# An antibody against a DUF397 domain, swap by swap

A histidine in a loop near the target's N-terminus sat between the heavy and light chains of the starting antibody, touched by both. The target was a DUF397 domain-containing protein from Streptosporangiales, and the binder was an Fv.

Target sequence: MTRSPALDHAYWHSCNGGQCVEVAVLDGKVWVRGSQDADGAVLPFSVDEWSDFIRGVKDGRFDLERLAPGA

Starting Fv: VH: QVQLLESGGKLVKPGGSLRLSCAASGFTFSDHDMIWIRQAPGKGLEWISYILALDGFSIYADSLMGRFTISRDNAKNSLYLQMNSLRTEDTAVYYCARQSVEEDPSGLYTPKLAHWGQGTLVTVSS VL: DIVMTQSPLSLPVTPGEPASISCRSSQSRRRRRRIRYLEWYLQKPGQSPQLLIYLVSNRASGVPDRFSGSGSGTDFTLKISRVEAEDAGVYYCMQSRNQRYTFGGGTKVEIK

Backbone model:
Amino acid sequence: MTRSPALDHAYWHSCNGGQCVEVAVLDGKVWVRGSQDADGAVLPFSVDEWSDFIRGVKDGRFDLERLAPGA
Amino acid sequence: QVQLLESGGKLVKPGGSLRLSCAASGFTFSDHDMIWIRQAPGKGLEWISYILALDGFSIYADSLMGRFTISRDNAKNSLYLQMNSLRTEDTAVYYCARQSVEEDPSGLYTPKLAHWGQGTLVTVSS
Amino acid sequence: DIVMTQSPLSLPVTPGEPASISCRSSQSRRRRRRIRYLEWYLQKPGQSPQLLIYLVSNRASGVPDRFSGSGSGTDFTLKISRVEAEDAGVYYCMQSRNQRYTFGGGTKVEIK
Repeated sequence: MTRSPALDHAYWHSCNGGQCVEVAVLDGKVWVRGSQDADGAVLPFSVDEWSDFIRGVKDGRFDLERLAPGA
Repeated sequence: QVQLLESGGKLVKPGGSLRLSCAASGFTFSDHDMIWIRQAPGKGLEWISYILALDGFSIYADSLMGRFTISRDNAKNSLYLQMNSLRTEDTAVYYCARQSVEEDPSGLYTPKLAHWGQGTLVTVSS
Repeated sequence: DIVMTQSPLSLPVTPGEPASISCRSSQSRRRRRRIRYLEWYLQKPGQSPQLLIYLVSNRASGVPDRFSGSGSGTDFTLKISRVEAEDAGVYYCMQSRNQRYTFGGGTKVEIK
């Protein structure tokens, strides 16, 4: 039995024309995967969780300079 | 238990219009994408359209040439198919079906199309 | 676009004997078009299709263990180890990708 190959059933949107985080909407949830991970996990999120995440993105909360350990 | 019941199939003349309904019960309708499939007499199964649960965005088989419109009303647990400019080759039994994704014990997510309605017959004839 | 071709088109079988049905996809022009989500259905006369196998080889709830699915890539097989009278009907394979679906042309299993 081979692993499910990152839920290719869904219609995946990429943030650019190449290697990127990919996002799909399926069965009332938002799904996230990596575009280059043949065995990668697929993660479901509720609409509310996704909306909160996008608000954080727009506020710069996940910009690399804010994520890097300040050591 | 999941139940899907199509209705509205009848005899119509070519060029006419018809709206099919699919009544859903036994599950949270708004958690599931829905599809229409048809089967002409003596022929195989043909996918028609897909509608998202989230915002009602819809996808159609290319062969329909913009003549059909899928829609849903989550408050009424209902799926619809509006068919316009009907042709004799649209004669078929029309099924609605429920898309689902199951998580297995190992944590894998697997799509399934396990629940189909009984179908409703549309006949397009002079 | 993907085409699913089933063989044989008709399969007469004596009760108690095995049956085997083939489903083959045409090659896609795009490089990443392997079939991952393949399902098998049985449609008995006058009924809607019922799911037998999903994800190539998983039996749906309530489906007897005489049904088994196998295959990968472009070639898939449904086997019935010992056909019973209730197995008569038309069998369809189906693939899904990008929230679109394609069915095979069907295989009619007749009990002799």

Every structure and binding verdict here came from prediction, and none from experiment. Numbering is sequential along each chain. Binder residues are labelled heavy or light; unlabelled ones, like that histidine, H9, are the target's. A script chose the swaps, and each mutant was built from and compared with the best design so far, the reference.

## The heavy and light loops around H9

The first mutant was heavy Q99H/T110V. Heavy Q99, in CDR-H3, hydrogen-bonded to H9 and lay against it and L26; heavy T110 had no steady contact. The predicted effect on binding was favorable, and this became the reference. Heavy H99 bridged H9 and D27 with hydrogen bonds and rested against L26 and D27, while heavy V110 made no steady contact. A ring that both bonds and packs may suit this spot, though neither swap was tested alone.

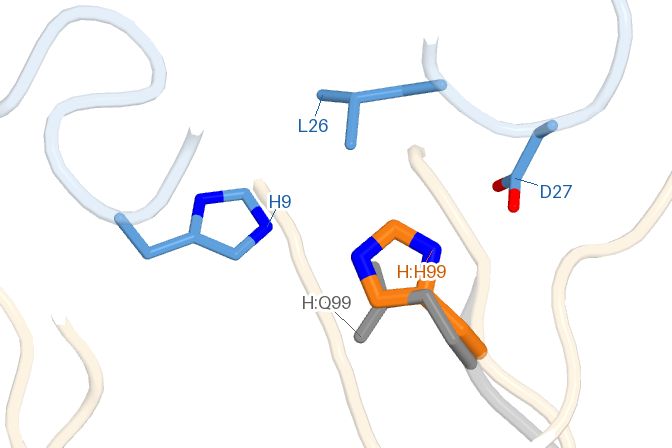
Heavy Q99H beside target H9, L26 and D27, with the old side chain gray, the new one orange and the target's residues blue. Dashes in these pictures mark polar contacts in a single prediction; the discussion ignores those that don't recur across predictions.

Next came heavy D31E/P111H. Heavy D31 grazed D27 and G28, and heavy P111 lay against L7 and H9. With both swaps in place, the binder was predicted to fall far short of the reference. No reliable pose emerged to explain why.

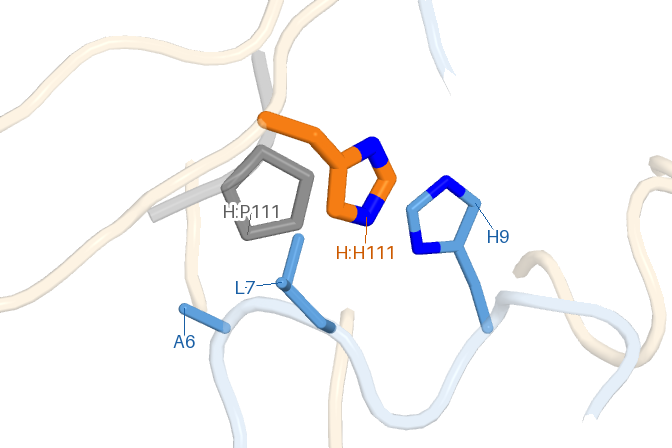
Heavy P111H with target A6, L7 and H9.

Heavy V101M came with light Q99V/Y101N. Heavy V101 touched L7 and W31 and made a backbone hydrogen bond with D27. Light Q99 bonded to the backbones of H9 and Y11 and touched A10 and L26; light Y101 brushed H9. Honestly, the modelled mutant looked like a large step backward. Its pose was uncertain, but valine cannot make glutamine's side-chain hydrogen bonds, one possible cost.

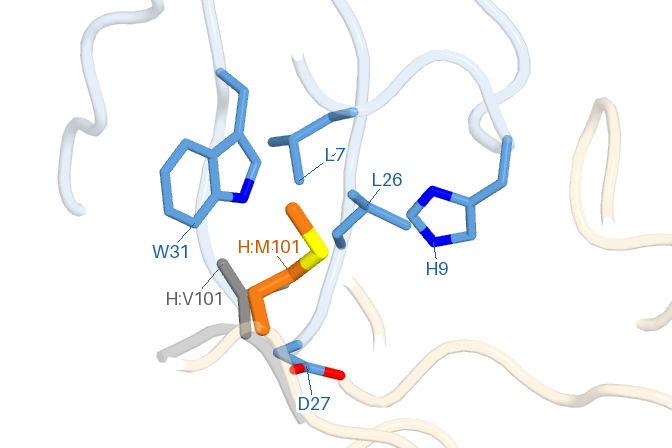
Heavy V101M laid onto the reference pose, near target L7, H9, L26, D27 and W31.

Heavy P111H was then paired with light Y37D. The proline touched L7 and H9, and the tyrosine touched H9. The computed verdict was improvement, giving a new reference. Heavy H111 touched only H9, and light D37 skimmed D8 and H9, contacts that do not explain the gain. Perhaps removing the tyrosine made room for the histidine, or heavy D31E had caused the earlier trouble.

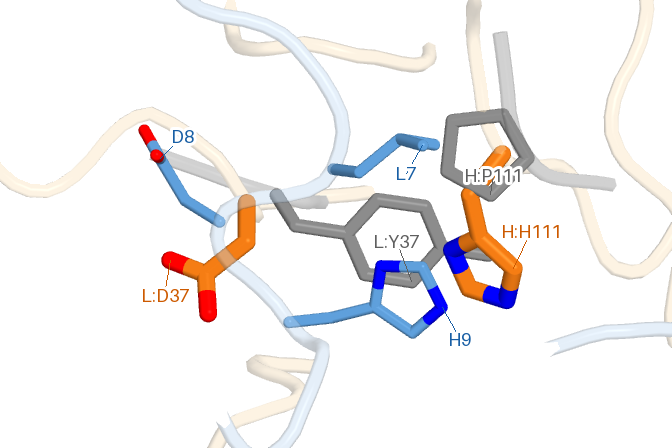
Heavy P111H and light Y37D with target L7, D8 and H9.

## The acidic loops and the V25 patch

Heavy D33G and light R36H followed. Heavy D33 touched L26 and hydrogen-bonded with D27 through backbone atoms, despite their like charges. Light R36 lay against P5 and formed a salt bridge with D8. The predicted effect was strongly detrimental, and the binder could not be placed reliably. Glycine has no side chain to bond with, and a short, mostly neutral histidine is probably a poor partner for D8.

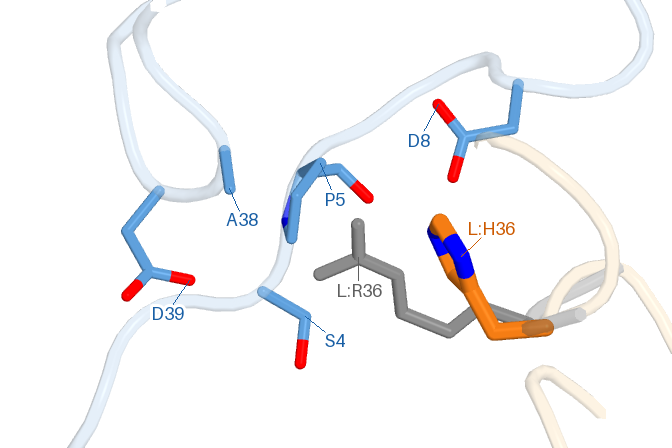
Light R36H laid onto the reference pose, near target S4, P5, D8, A38 and D39.

In heavy L54I/H99Q/H111I, the leucine had covered V25 and V47, heavy H99 had bridged H9 and D27, and heavy H111 had touched H9. This binder was expected to underperform the reference badly. Both isoleucines kept their predecessors' contacts and added to them. Heavy Q99 still bonded to H9 and D27 but lost the ring's packing against L26 and D27, so those bonds alone may not suffice.

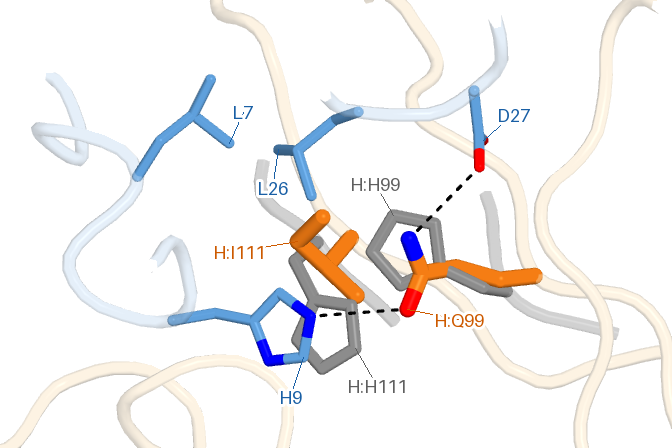
Heavy H99Q/H111I with target L7, H9, L26 and D27.

Heavy A53P and light Y101F changed residues at the margin: the alanine grazed D27 and G28, the tyrosine H9. In the prediction, this looked like a major setback, with no dependable pose. Proline may have distorted CDR-H2, or the tyrosine hydroxyl may have mattered within the antibody.

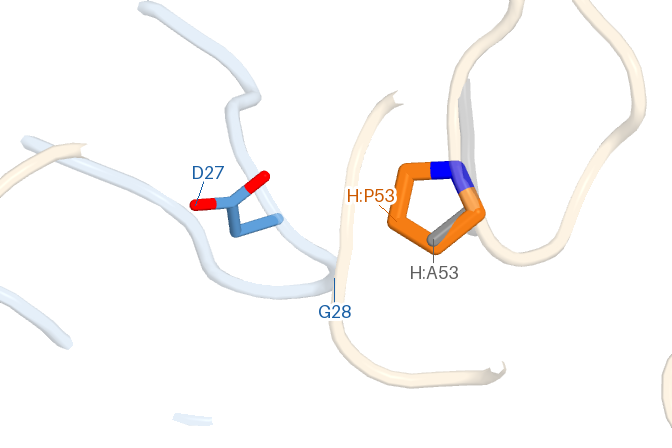
Heavy A53P laid onto the reference pose, near target D27 and G28.

## The W31 patch and CDR-L3

Heavy Y109I came with light S96L/N98D. Heavy Y109 spanned L7, W31 and P44, and light S96 brushed H9. Light N98 bonded backbone to backbone with H9 and touched Y11. The modelled verdict was severe impairment. Light L96 settled against H9 and light D98 kept the old contacts, but heavy I109 lost P44. Isoleucine may be too short for this broad hydrophobic surface.

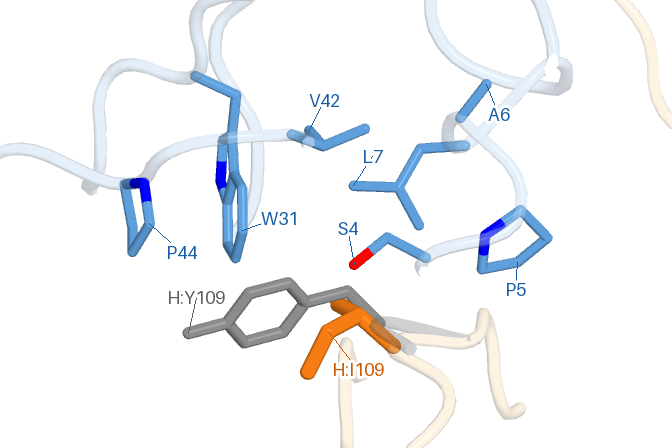
Heavy Y109I with target S4, P5, A6, L7, W31, V42 and P44.

Heavy Y109I was tried again with light R97D/N98P; light R97 had only skimmed D8 and H9. The computed effect was again very unfavorable. P44 was uncovered once more, and light D97 made no steady contact. Light P98 lost the backbone bond to H9, plausibly because proline has no amide hydrogen. The shared tyrosine swap was a suspect, but both mutants also brought a negative charge toward acidic D8.

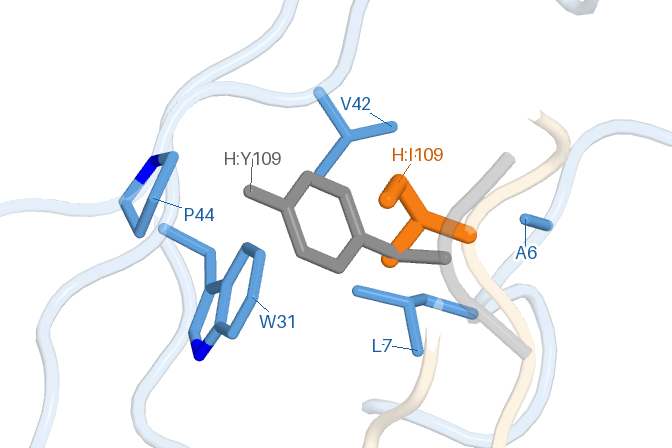
Heavy Y109I with target A6, L7, W31, V42 and P44.

## The heavy chain's side of the site

Heavy L54Q/H111F replaced the leucine on V25 and V47 and the histidine against H9. With these in place, the binder was predicted to trail the reference. Heavy F111 still met H9, but heavy Q54 left V25 and only brushed V47. A polar amide probably suits two valines poorly.

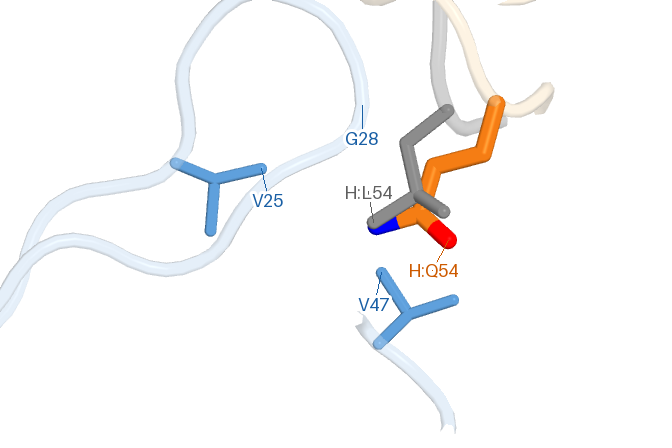
Heavy L54Q with target V25, G28 and V47.

Heavy D31V/V110I altered residues that merely grazed D27 and L7, respectively. The modelled mutant looked like a step backward. Both replacements stayed peripheral, leaving the loss unexplained.

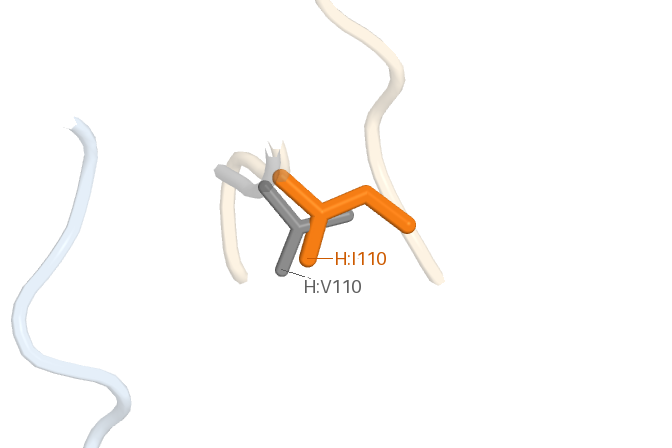
Heavy V110I, with no target residue close enough to be drawn.

Heavy D31S/V101F changed the same aspartate and the valine against L7 and W31. The predicted verdict was impairment. Heavy S31 stayed marginal; heavy F101 kept W31 and the D27 backbone bond, but traded L7 for A6 and L26. The ring may have been too bulky, although every mutant replacing heavy D31 also fared worse.

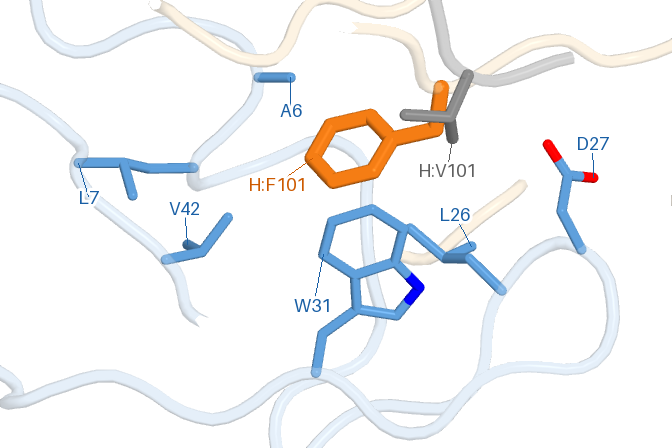
Heavy V101F with target A6, L7, L26, D27, W31 and V42.

## CDR-H3 and CDR-L1

Heavy H99Q/S100R came with light R36Y. The histidine bridged H9 and D27, the serine grazed D27, and the arginine held P5 and D8. The expected effect on binding was sharply detrimental, and no trustworthy pose was found. Losing the ring, losing the salt bridge or crowding CDR-H3 could each have contributed.

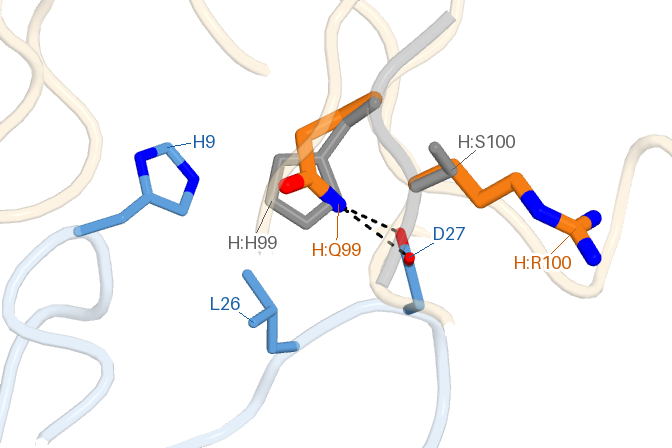
Heavy H99Q/S100R with target H9, L26 and D27.

Heavy L108T was combined with light R33Q/R97N. Heavy L108 touched S4, and light R97 skimmed D8 and H9. Light R33 bonded to the S35 backbone but sat near the target's own R33. The binder was predicted to roughly match the reference, which was retained. Heavy T108 touched A6, light Q33 lost steady contact, and light N97 stayed marginal. Relief of charge repulsion may have offset the lost bond.

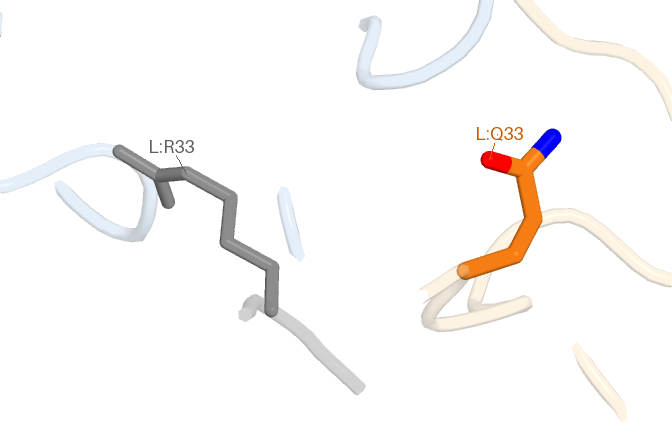
Light R33Q, with the old binder laid onto the new pose and no target residue close enough to be drawn.

Heavy V101L/H111I came with light Y101A. The valine touched L7 and W31, the histidine touched H9, and the tyrosine brushed it. Honestly, the computed result looked like a big step backward. Heavy L101 added L26 and heavy I111 added A6, but light A101 lost contact and heavy Y109 slipped off P44. The extra packing may have come at the expense of neighboring fit.

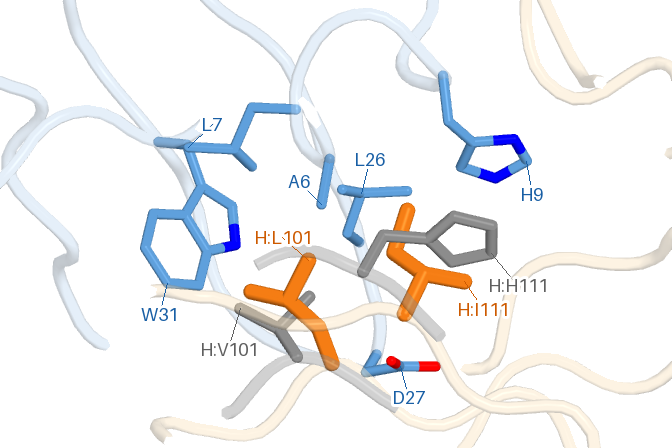
Heavy V101L/H111I with target A6, L7, H9, L26, D27 and W31.

## The N-terminal stretch and the D27 loop

Heavy S100G/L108N came with light D37T. The serine grazed D27, the leucine touched S4, and the aspartate skimmed D8 and H9. The modelled verdict was improvement, and this became the reference. Heavy G100 stayed marginal, while heavy N108 touched R3 and S4 and hydrogen-bonded to S4. Light T37 settled against D8 and H9, and light R36 gained a bond to the A38 backbone. An amide for the polar stretch and one less negative charge beside D8 could both have helped.

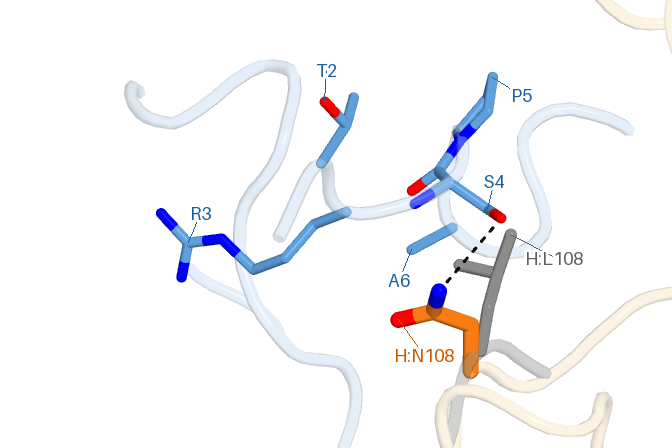
Heavy L108N with target T2, R3, S4, P5 and A6.

Heavy D33M and light R36N followed. The aspartate held L26 and D27; the arginine touched P5, bonded to A38 and formed salt bridges with D8 and D39. The predicted effect was heavily detrimental, with no credible pose. As before, these positions changed together, so lost hydrogen bonding and lost charge could not be separated.

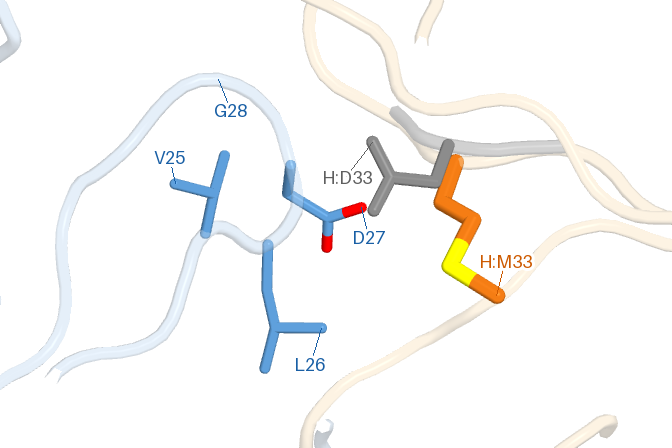
Heavy D33M laid onto the reference pose, near target V25, L26, D27 and G28.

Heavy H99V/N108L replaced the histidine bridging H9 and D27 and the asparagine bonded to S4. This binder was expected to fall far below the reference, and its pose was unresolved. Leucine at heavy 108 had served in earlier references, making the valine, whose side chain cannot hydrogen-bond, the likelier cause.

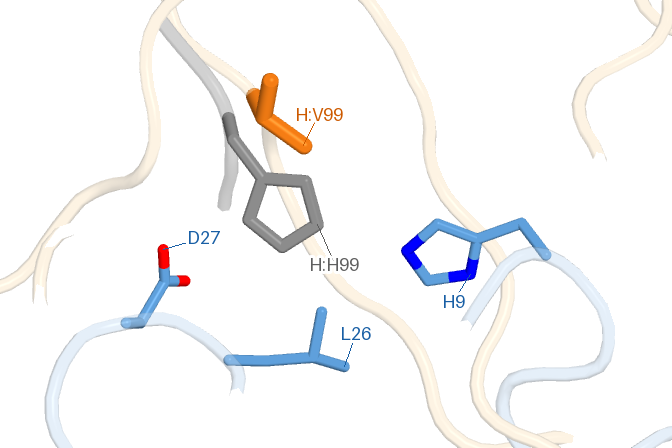
Heavy H99V laid onto the reference pose, near target H9, L26 and D27.

## What the target wants

The best design carried heavy Q99H/S100G/L108N/T110V/P111H and light Y37T. It was predicted to bind far better than the start, with moderate confidence in its interface.

Best design: VH: QVQLLESGGKLVKPGGSLRLSCAASGFTFSDHDMIWIRQAPGKGLEWISYILALDGFSIYADSLMGRFTISRDNAKNSLYLQMNSLRTEDTAVYYCARHGVEEDPSGNYVHKLAHWGQGTLVTVSS VL: DIVMTQSPLSLPVTPGEPASISCRSSQSRRRRRRIRTLEWYLQKPGQSPQLLIYLVSNRASGVPDRFSGSGSGTDFTLKISRVEAEDAGVYYCMQSRNQRYTFGGGTKVEIK

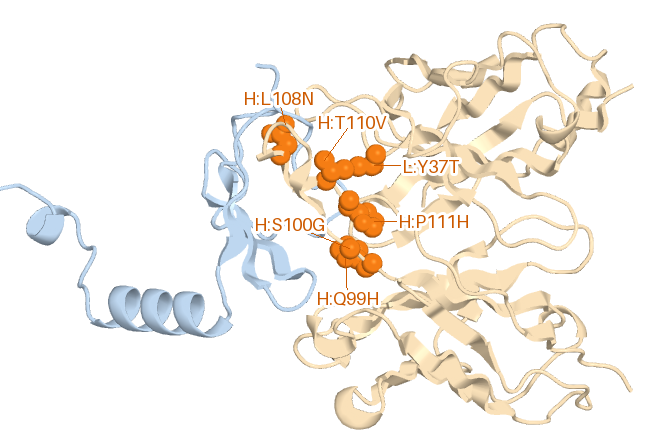
The whole final complex, target pale blue and binder pale orange, with side chains that differ from the start as orange spheres.

Because swaps always came in groups, preferences at single positions remain inferences. Around H9, the predictions favored histidines at heavy 99 and 111, with light N98 and Q99 bonding to the target's backbone. They favored hydrophobic cover from heavy L54 on V25 and V47, compact heavy V101 on L7 and W31, and aromatic heavy Y109 reaching P44. At the polar margins, they favored heavy D33 at the D27 backbone, heavy N108 at S4, positive light R36 between D8 and D39, and small, neutral light T37.

The predictions argued against enlarging heavy V101, shortening heavy Y109, making heavy L54 polar, removing the charge of light R36, or putting proline at heavy 53 or light 98. They also favored leaving heavy D31 and light Y101 alone, slight as their contacts were.